The target was the FAD assembly factor SdhE from Rhodobacterales: MTDVEINTLKRLRLRSWRRGMKEMDLILGSYADAHLADLDAGTIELYEEMLTENDQELYRWVSGQAAPPPRFAPLVSEITAHMSDGLNKSRSS

The starting design was a minibinder of 90 residues: EEEEEEEEEEEREEAIRLVRALSDEQVDRVIRYFREMASRIGEHYGNFRDLSKKELLKYISNPKNDGHRRLIIRFIIMFNHAIREELAQQ

Here is the predicted structure of the unmutated complex.
Amino acid sequence: MTDVEINTLKRLRLRSWRRGMKEMDLILGSYADAHLADLDAGTIELYEEMLTENDQELYRWVSGQAAPPPRFAPLVSEITAHMSDGLNKSRSS
Amino acid sequence: EEEEEEEEEEEREEAIRLVRALSDEQVDRVIRYFREMASRIGEHYGNFRDLSKKELLKYISNPKNDGHRRLIIRFIIMFNHAIREELAQQ
Repeated sequence: MTDVEINTLKRLRLRSWRRGMKEMDLILGSYADAHLADLDAGTIELYEEMLTENDQELYRWVSGQAAPPPRFAPLVSEITAHMSDGLNKSRSS
Repeated sequence: EEEEEEEEEEEREEAIRLVRALSDEQVDRVIRYFREMASRIGEHYGNFRDLSKKELLKYISNPKNDGHRRLIIRFIIMFNHAIREELAQQ
């Protein structure tokens, strides 16, 4: 992995956690921590493009209130799958 | 103005419906996961420890519009959508 690729991932992780809309901080930040490094280059480009979208739009897509643009649909589906996995792994204590 | 109030009411109503469809065990997991995620962004819901399904429903049903209430309402909507997507694939 090149220095450019490493810096891109670091920047995208920061942008995922620092949205300004708390709901989106939670979901995108969590997804980025778990999956961003494992995405292929094409998906990374799509993710970066998706992060330029308005937070209200993103929230509507991940919450199911609106359909995402077709190019983002697989990625949004991956994000919702991540949320489901996190719920199933929640521990009692 | 009217659209904003209507949207918030729709979100509250959806969250109530979704919580009612969850088991007590599922509600416990949602609350625990929510508290963990919220703390990572500096939001602390210590008063939600051991909150029951009935108490959660009472809390989100309150029409008071504040940031703490809105955050958990929107969180519930996002997680229940993900659960519905996973169930539809089975």

The site was a largely helical surface of the target, with hydrophobic residues such as W17, L26, I27, M83 and L87 and the charges of K22, E23 and D33. The binder approached it mainly with helix 2, which carried Y33, M37, R40 and I41, and helix 4, which carried L71, R74, M78, F79 and A82. All structures and binding outcomes described here came from prediction, and none was measured. Each design was built on the best one so far, called the template, and compared with it.

The first design, A38V+F79E, was computed to be unfavorable and could not be placed reliably on the target. In the template, A38 had only grazed target L26, while F79 lay against target M83 and L87. Putting a carboxylate beside these nonpolar side chains was probably costly, although the valine may also have contributed.

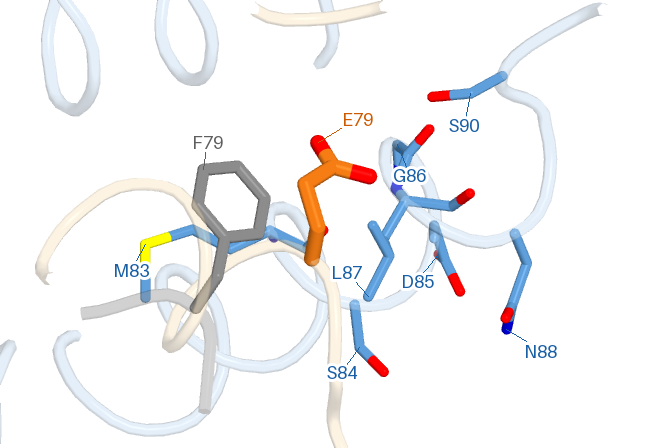
F79E near target M83 and L87, with the variant laid onto the template's pose and, as in all close-ups, the old side chain gray, the new one orange and target residues blue. Throughout, dashed lines are the polar contacts of just the one model drawn; the text counts only contacts that most of the models share.

R74M was also computed to be unfavorable. The arginine on helix 4 had rested against target E23 and Y59 and formed a salt bridge with E23. Methionine offers a long, flexible chain but no charge, so the missing ion pair was a likely cause, though the new binding mode was uncertain.

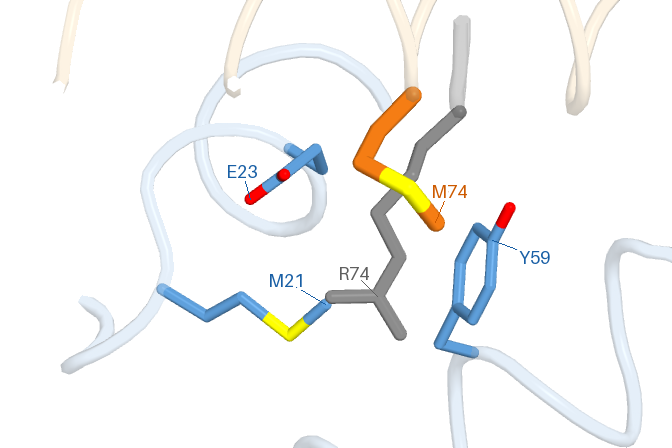
R74M with target M21, E23 and Y59.

For E11S+R40A+R49A, the computed effect was unfavorable, and no dependable arrangement emerged. E11 had been marginal to target Y59, and R49 had no regular partner. R40 had formed a salt bridge with target D33, which alanine cannot supply, but its share of the result was not isolated.

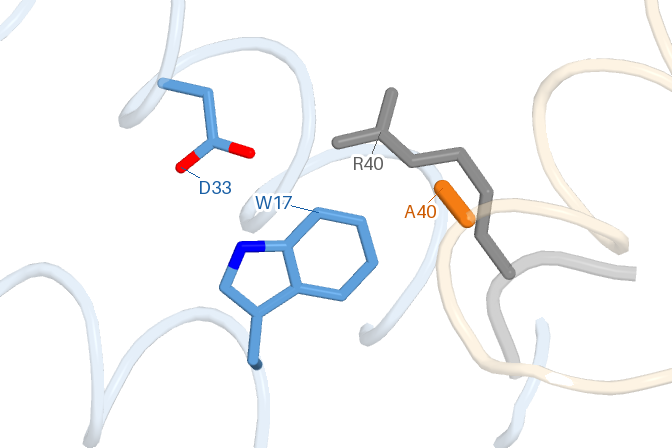
R40A with target W17 and D33.

L71Y was computed to be an unfavorable substitution. The leucine on helix 4 had leaned on target K22 and E23. A larger, rigid ring may have fitted poorly against them, but the modelled complex was too uncertain to show a clash.

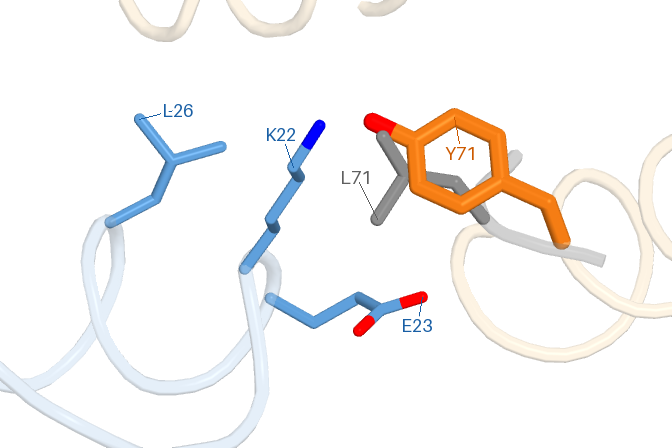
L71Y with target K22, E23 and L26.

R74K+E85K was computed to be roughly neutral, and the template was retained. Lysine preserved the positive charge that had paired with target E23, while E85 had only skimmed target T80. The result was compatible with a need for a cation at position 74, although the variant's placement was too doubtful to confirm a salt bridge.

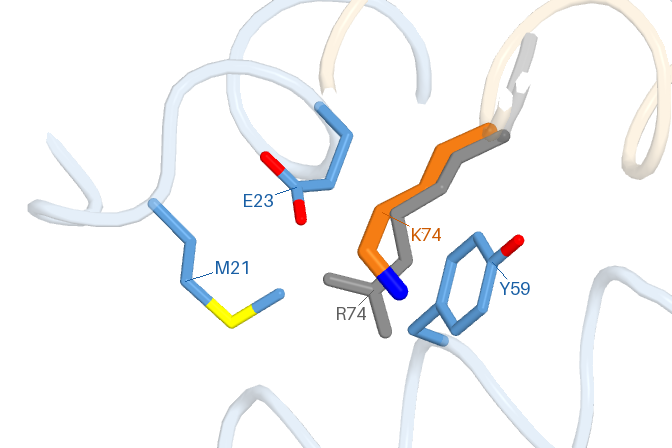
R74K with target M21, E23 and Y59.

With R74N, the computed outcome was unfavorable and the binding mode unresolved. Asparagine is polar, but it lacks both the charge that arginine had offered target E23 and the reach that had brought it to Y59. Since the neutral methionine had also done poorly, charge seemed to matter here.

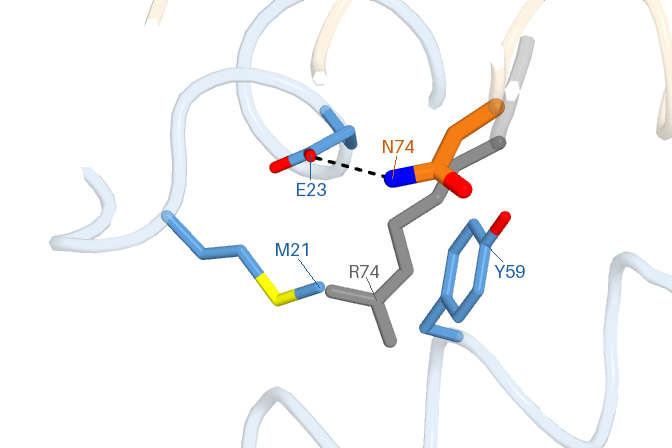
R74N with target M21, E23 and Y59.

F79M was computed to be favorable and became the template. Methionine met the same target residues as phenylalanine, M83 and L87, and the gain came even though binder R40 lost its salt bridge with target D33. The contacts alone did not explain the improvement. A flexible nonpolar chain may have adapted to this patch better than a rigid ring.

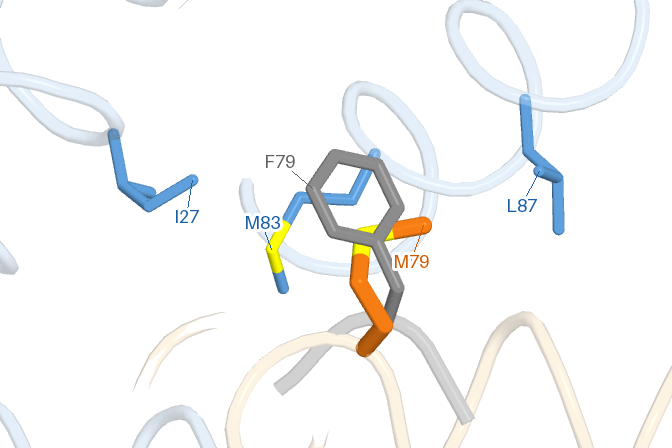
F79M with target I27, M83 and L87.

Y33H+F75V+M78K was computed to be strongly unfavorable, with no trustworthy fit to the target. Y33 had covered target M83, G86 and L87, M78 had lain against E23, I27 and Y59, and F75 had brushed L26. The design made two largely nonpolar contact regions more polar and shrank a neighboring side chain, and any of these changes could have been responsible.

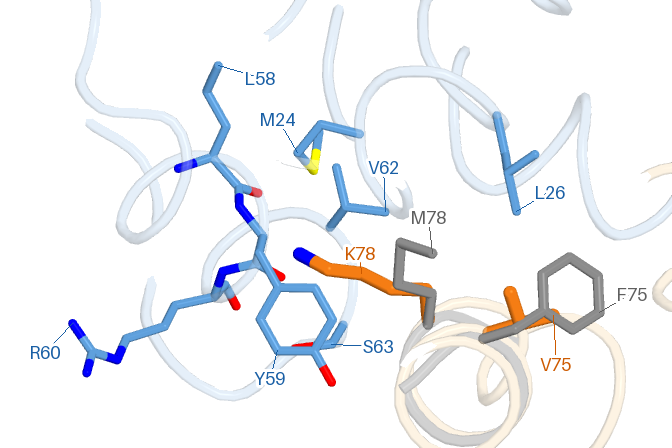
M78K and F75V near target L26, Y59, V62 and S63, with the variant laid onto the template's pose.

The pair E11P+A82W was computed to be unfavorable. Where alanine had touched target S84, tryptophan also reached L87 and hydrogen-bonded to N88, and binder H81 gained a hydrogen bond to the target's V62 backbone. However, P11 no longer approached target Y59, and binder E7 lost its hydrogen bond to target Q56, as did M37 its contact with target I27. Proline may have disturbed helix 1, or the indole may have shifted the binder.

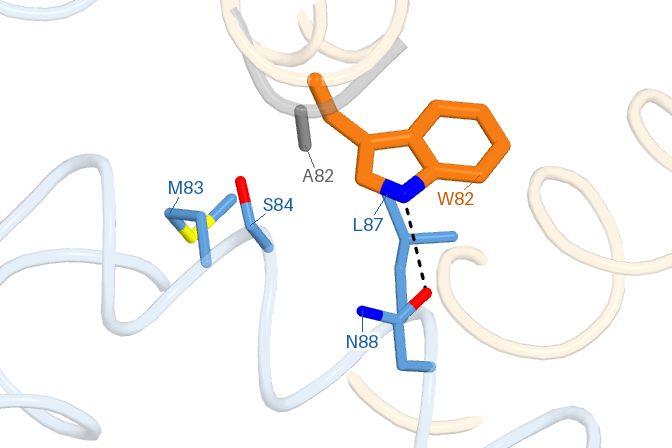
A82W with target M83, S84, L87 and N88.

R32E+I41K likewise came out unfavorable in the computation. E32 settled against target S90, which arginine had scarcely reached. K41 stayed on target W17 and L26 and formed a salt bridge with D25, but gave up isoleucine's contact with K22. Binder R40 also left target W17. The new ion pair may not have repaid the cost of placing a charge beside hydrophobic residues.

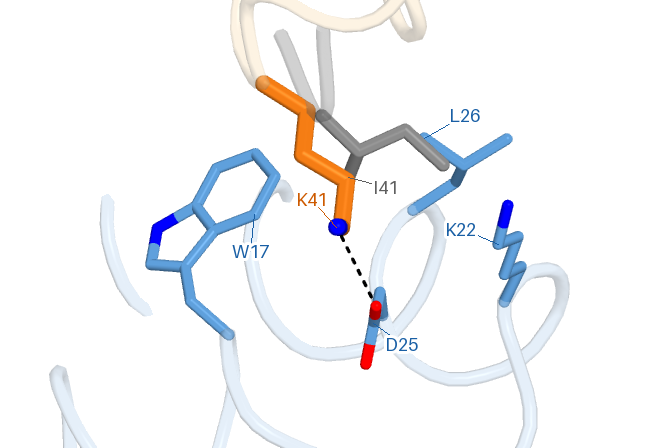
I41K with target W17, K22, D25 and L26.

R32N+M78I was computed to be favorable, and both substitutions joined F79M in the template. N32 hydrogen-bonded to the backbone of target R91, replacing arginine's glancing contacts with the C-terminal tail. I78 kept methionine's contacts with target I27 and Y59, left E23 and reached V62 and S63. A short amide suits an exposed backbone and a branched hydrocarbon suits a mostly nonpolar patch, so either could have helped.

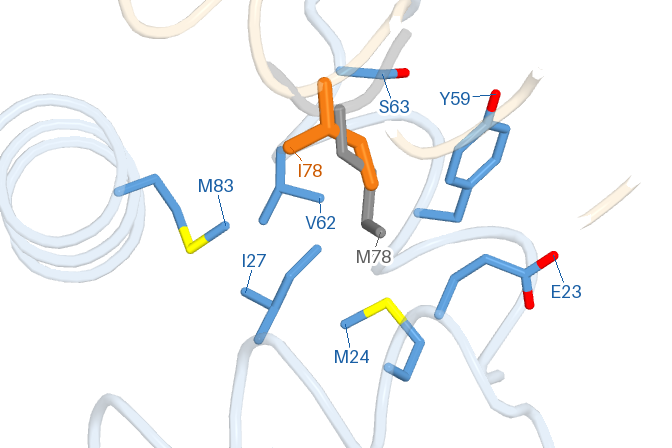
M78I with target I27, Y59, V62 and S63.

Y33I+R40K+M79W was computed to be highly unfavorable and gave no credible complex. In the template, Y33 had spanned target M83, G86, L87 and S90, and M79 had met M83 and L87. R40 had touched target W17 and was again paired with D33. Lysine conserved that charge, which cast more suspicion on losing the ring at position 33 or adding bulk at 79.

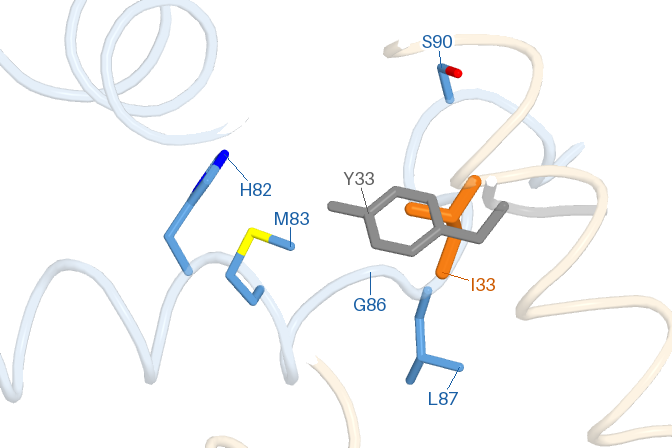
Y33I with target M83, G86, L87 and S90.

A large unfavorable effect was also computed for V30I+Y33N+A82H, whose position on the target remained uncertain. V30 had contacted target L87, Y33 the stretch from M83 to S90, and A82 both T80 and S84. Asparagine could hardly cover the same surface as tyrosine, and the other substitutions added volume against the same target helix. Lost packing and crowding were both plausible causes.

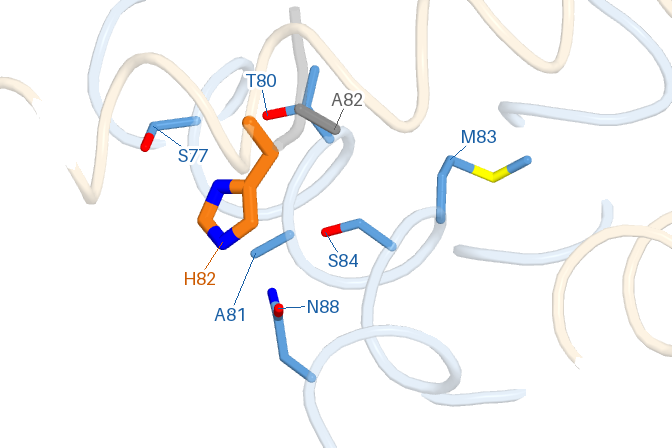
A82H with target T80, M83, S84 and N88.

E43Q+L71I+Q89I was computed to be markedly unfavorable. The loop residue E43 had formed a salt bridge with target K22, whereas the neutral Q43 found no lasting partner. I71 kept leucine's contact with target K22 but lost E23, and position 89 gave up a faint contact with target S77. Binder I41 also left target K22, suggesting that the hold around this lysine had loosened.

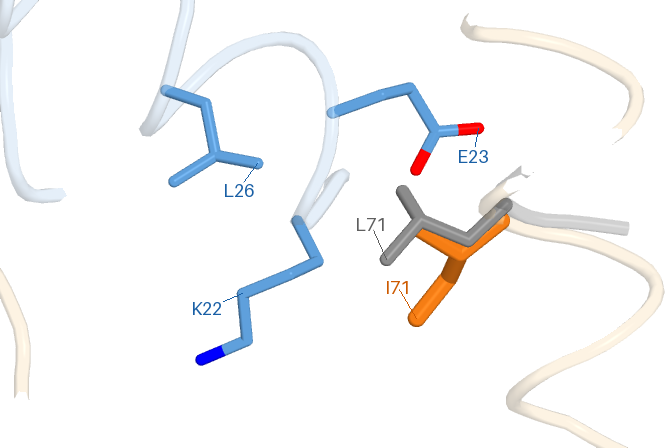
L71I with target K22, E23 and L26.

For R29L+L71S+I76L, the computed outcome was strongly unfavorable. R29 on helix 2 had lain along target L87 and S90, which the shorter leucine hardly reached, and binder N32 lost its hydrogen bond to the target's R91 backbone. S71 traded leucine's packing on target K22 and E23 for a hydrogen bond to E23, while position 76 stayed out of steady contact. A weaker hold on the target's tail was one possible explanation.

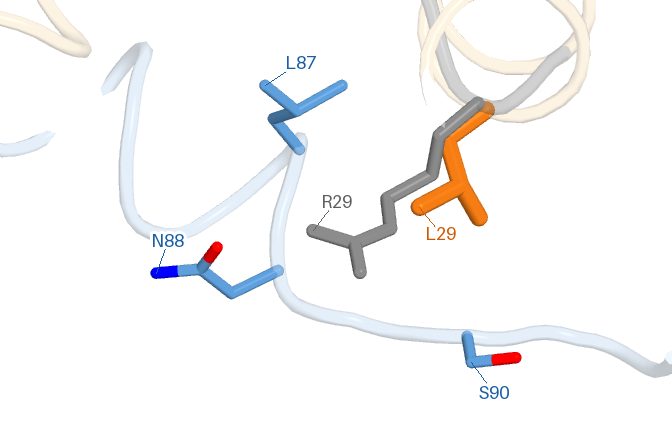
R29L with target L87, N88 and S90.

Y33F+M37L+L71A was computed to be strongly favorable and became the template. F33 still covered target M83, G86 and L87, although the contact and backbone hydrogen bond with S90 were gone. L37 kept target L26 and S30 but left M83, and A71 kept K22 but left E23. Nearby, binder F34 gained target L26, H68 hydrogen-bonded to target K22, and A82 reached target M83. The trimmed side chains may have let the helices seat better, but no single substitution could be credited.

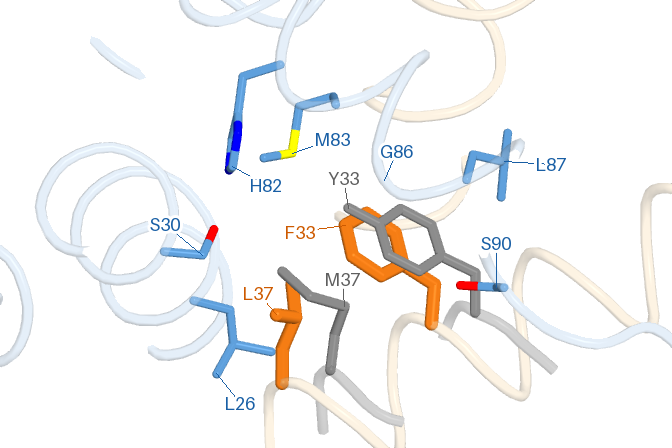
Y33F and M37L with target L26, S30, M83, G86 and L87.

I41R+H81N+E85K was computed to be very unfavorable. Like lysine before it, R41 stayed on target W17 and L26 and added a salt bridge with D25. N81 exchanged histidine's packing on target S63 and G64 for a hydrogen bond to the V62 backbone, and K85 largely withdrew from target T80. Binder I78 lost target S63, and A82 lost target M83. The new polar bonds apparently did not make up for the packing lost along helix 4.

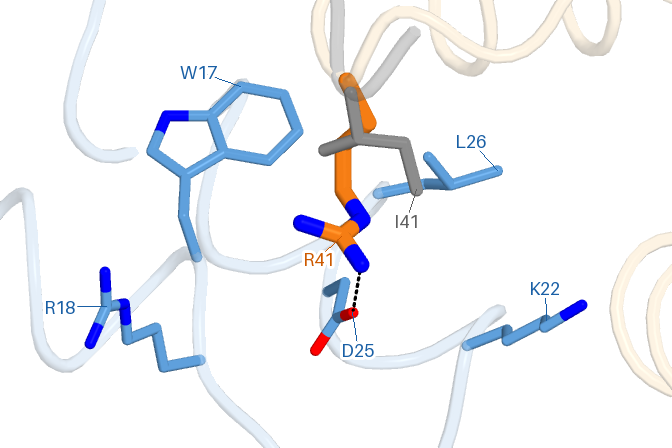
I41R with target W17, D25 and L26.

The best design overall carried R32N+Y33F+M37L+L71A+M78I+F79M. It was computed to be far more favorable than the starting design, and its interface was predicted with confidence.

Its sequence was: EEEEEEEEEEEREEAIRLVRALSDEQVDRVINFFRELASRIGEHYGNFRDLSKKELLKYISNPKNDGHRRAIIRFIIIMNHAIREELAQQ

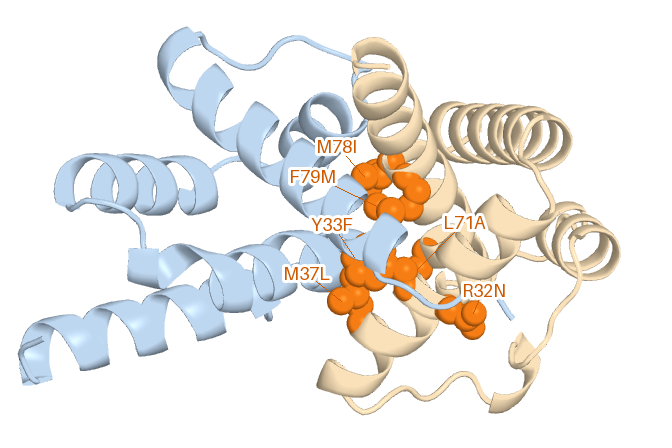
The final complex, with the target pale blue, the binder pale orange and the side chains that differ from the start shown as orange spheres.

Taken together, the predictions favored a nonpolar core of moderately sized binder side chains. Position 33 did best with a six-membered aromatic ring over target M83, G86 and L87, and position 79 with a flexible methionine against target M83. Binder L37 and I41 covered target L26, with I41 also on W17, while I78 fitted among target I27, Y59, V62 and S63. Alanine served at positions 71 and 82, although the poor result of the serine-containing design suggested that small size alone did not suffice at 71.

Around this core, the predictions favored a positive charge at binder position 74, facing target E23. The best design also paired E43 with target K22 and R40 with target D33, and held the target's tail through R29 and N32, though these roles were never tested singly. The changes to avoid in the models were a neutral residue at 74 and tyrosine at 71. On the weaker evidence of combined substitutions, the predictions also disfavored charges at 41, 78 or 79, bulky rings at 79 or 82, and histidine, isoleucine or asparagine at 33.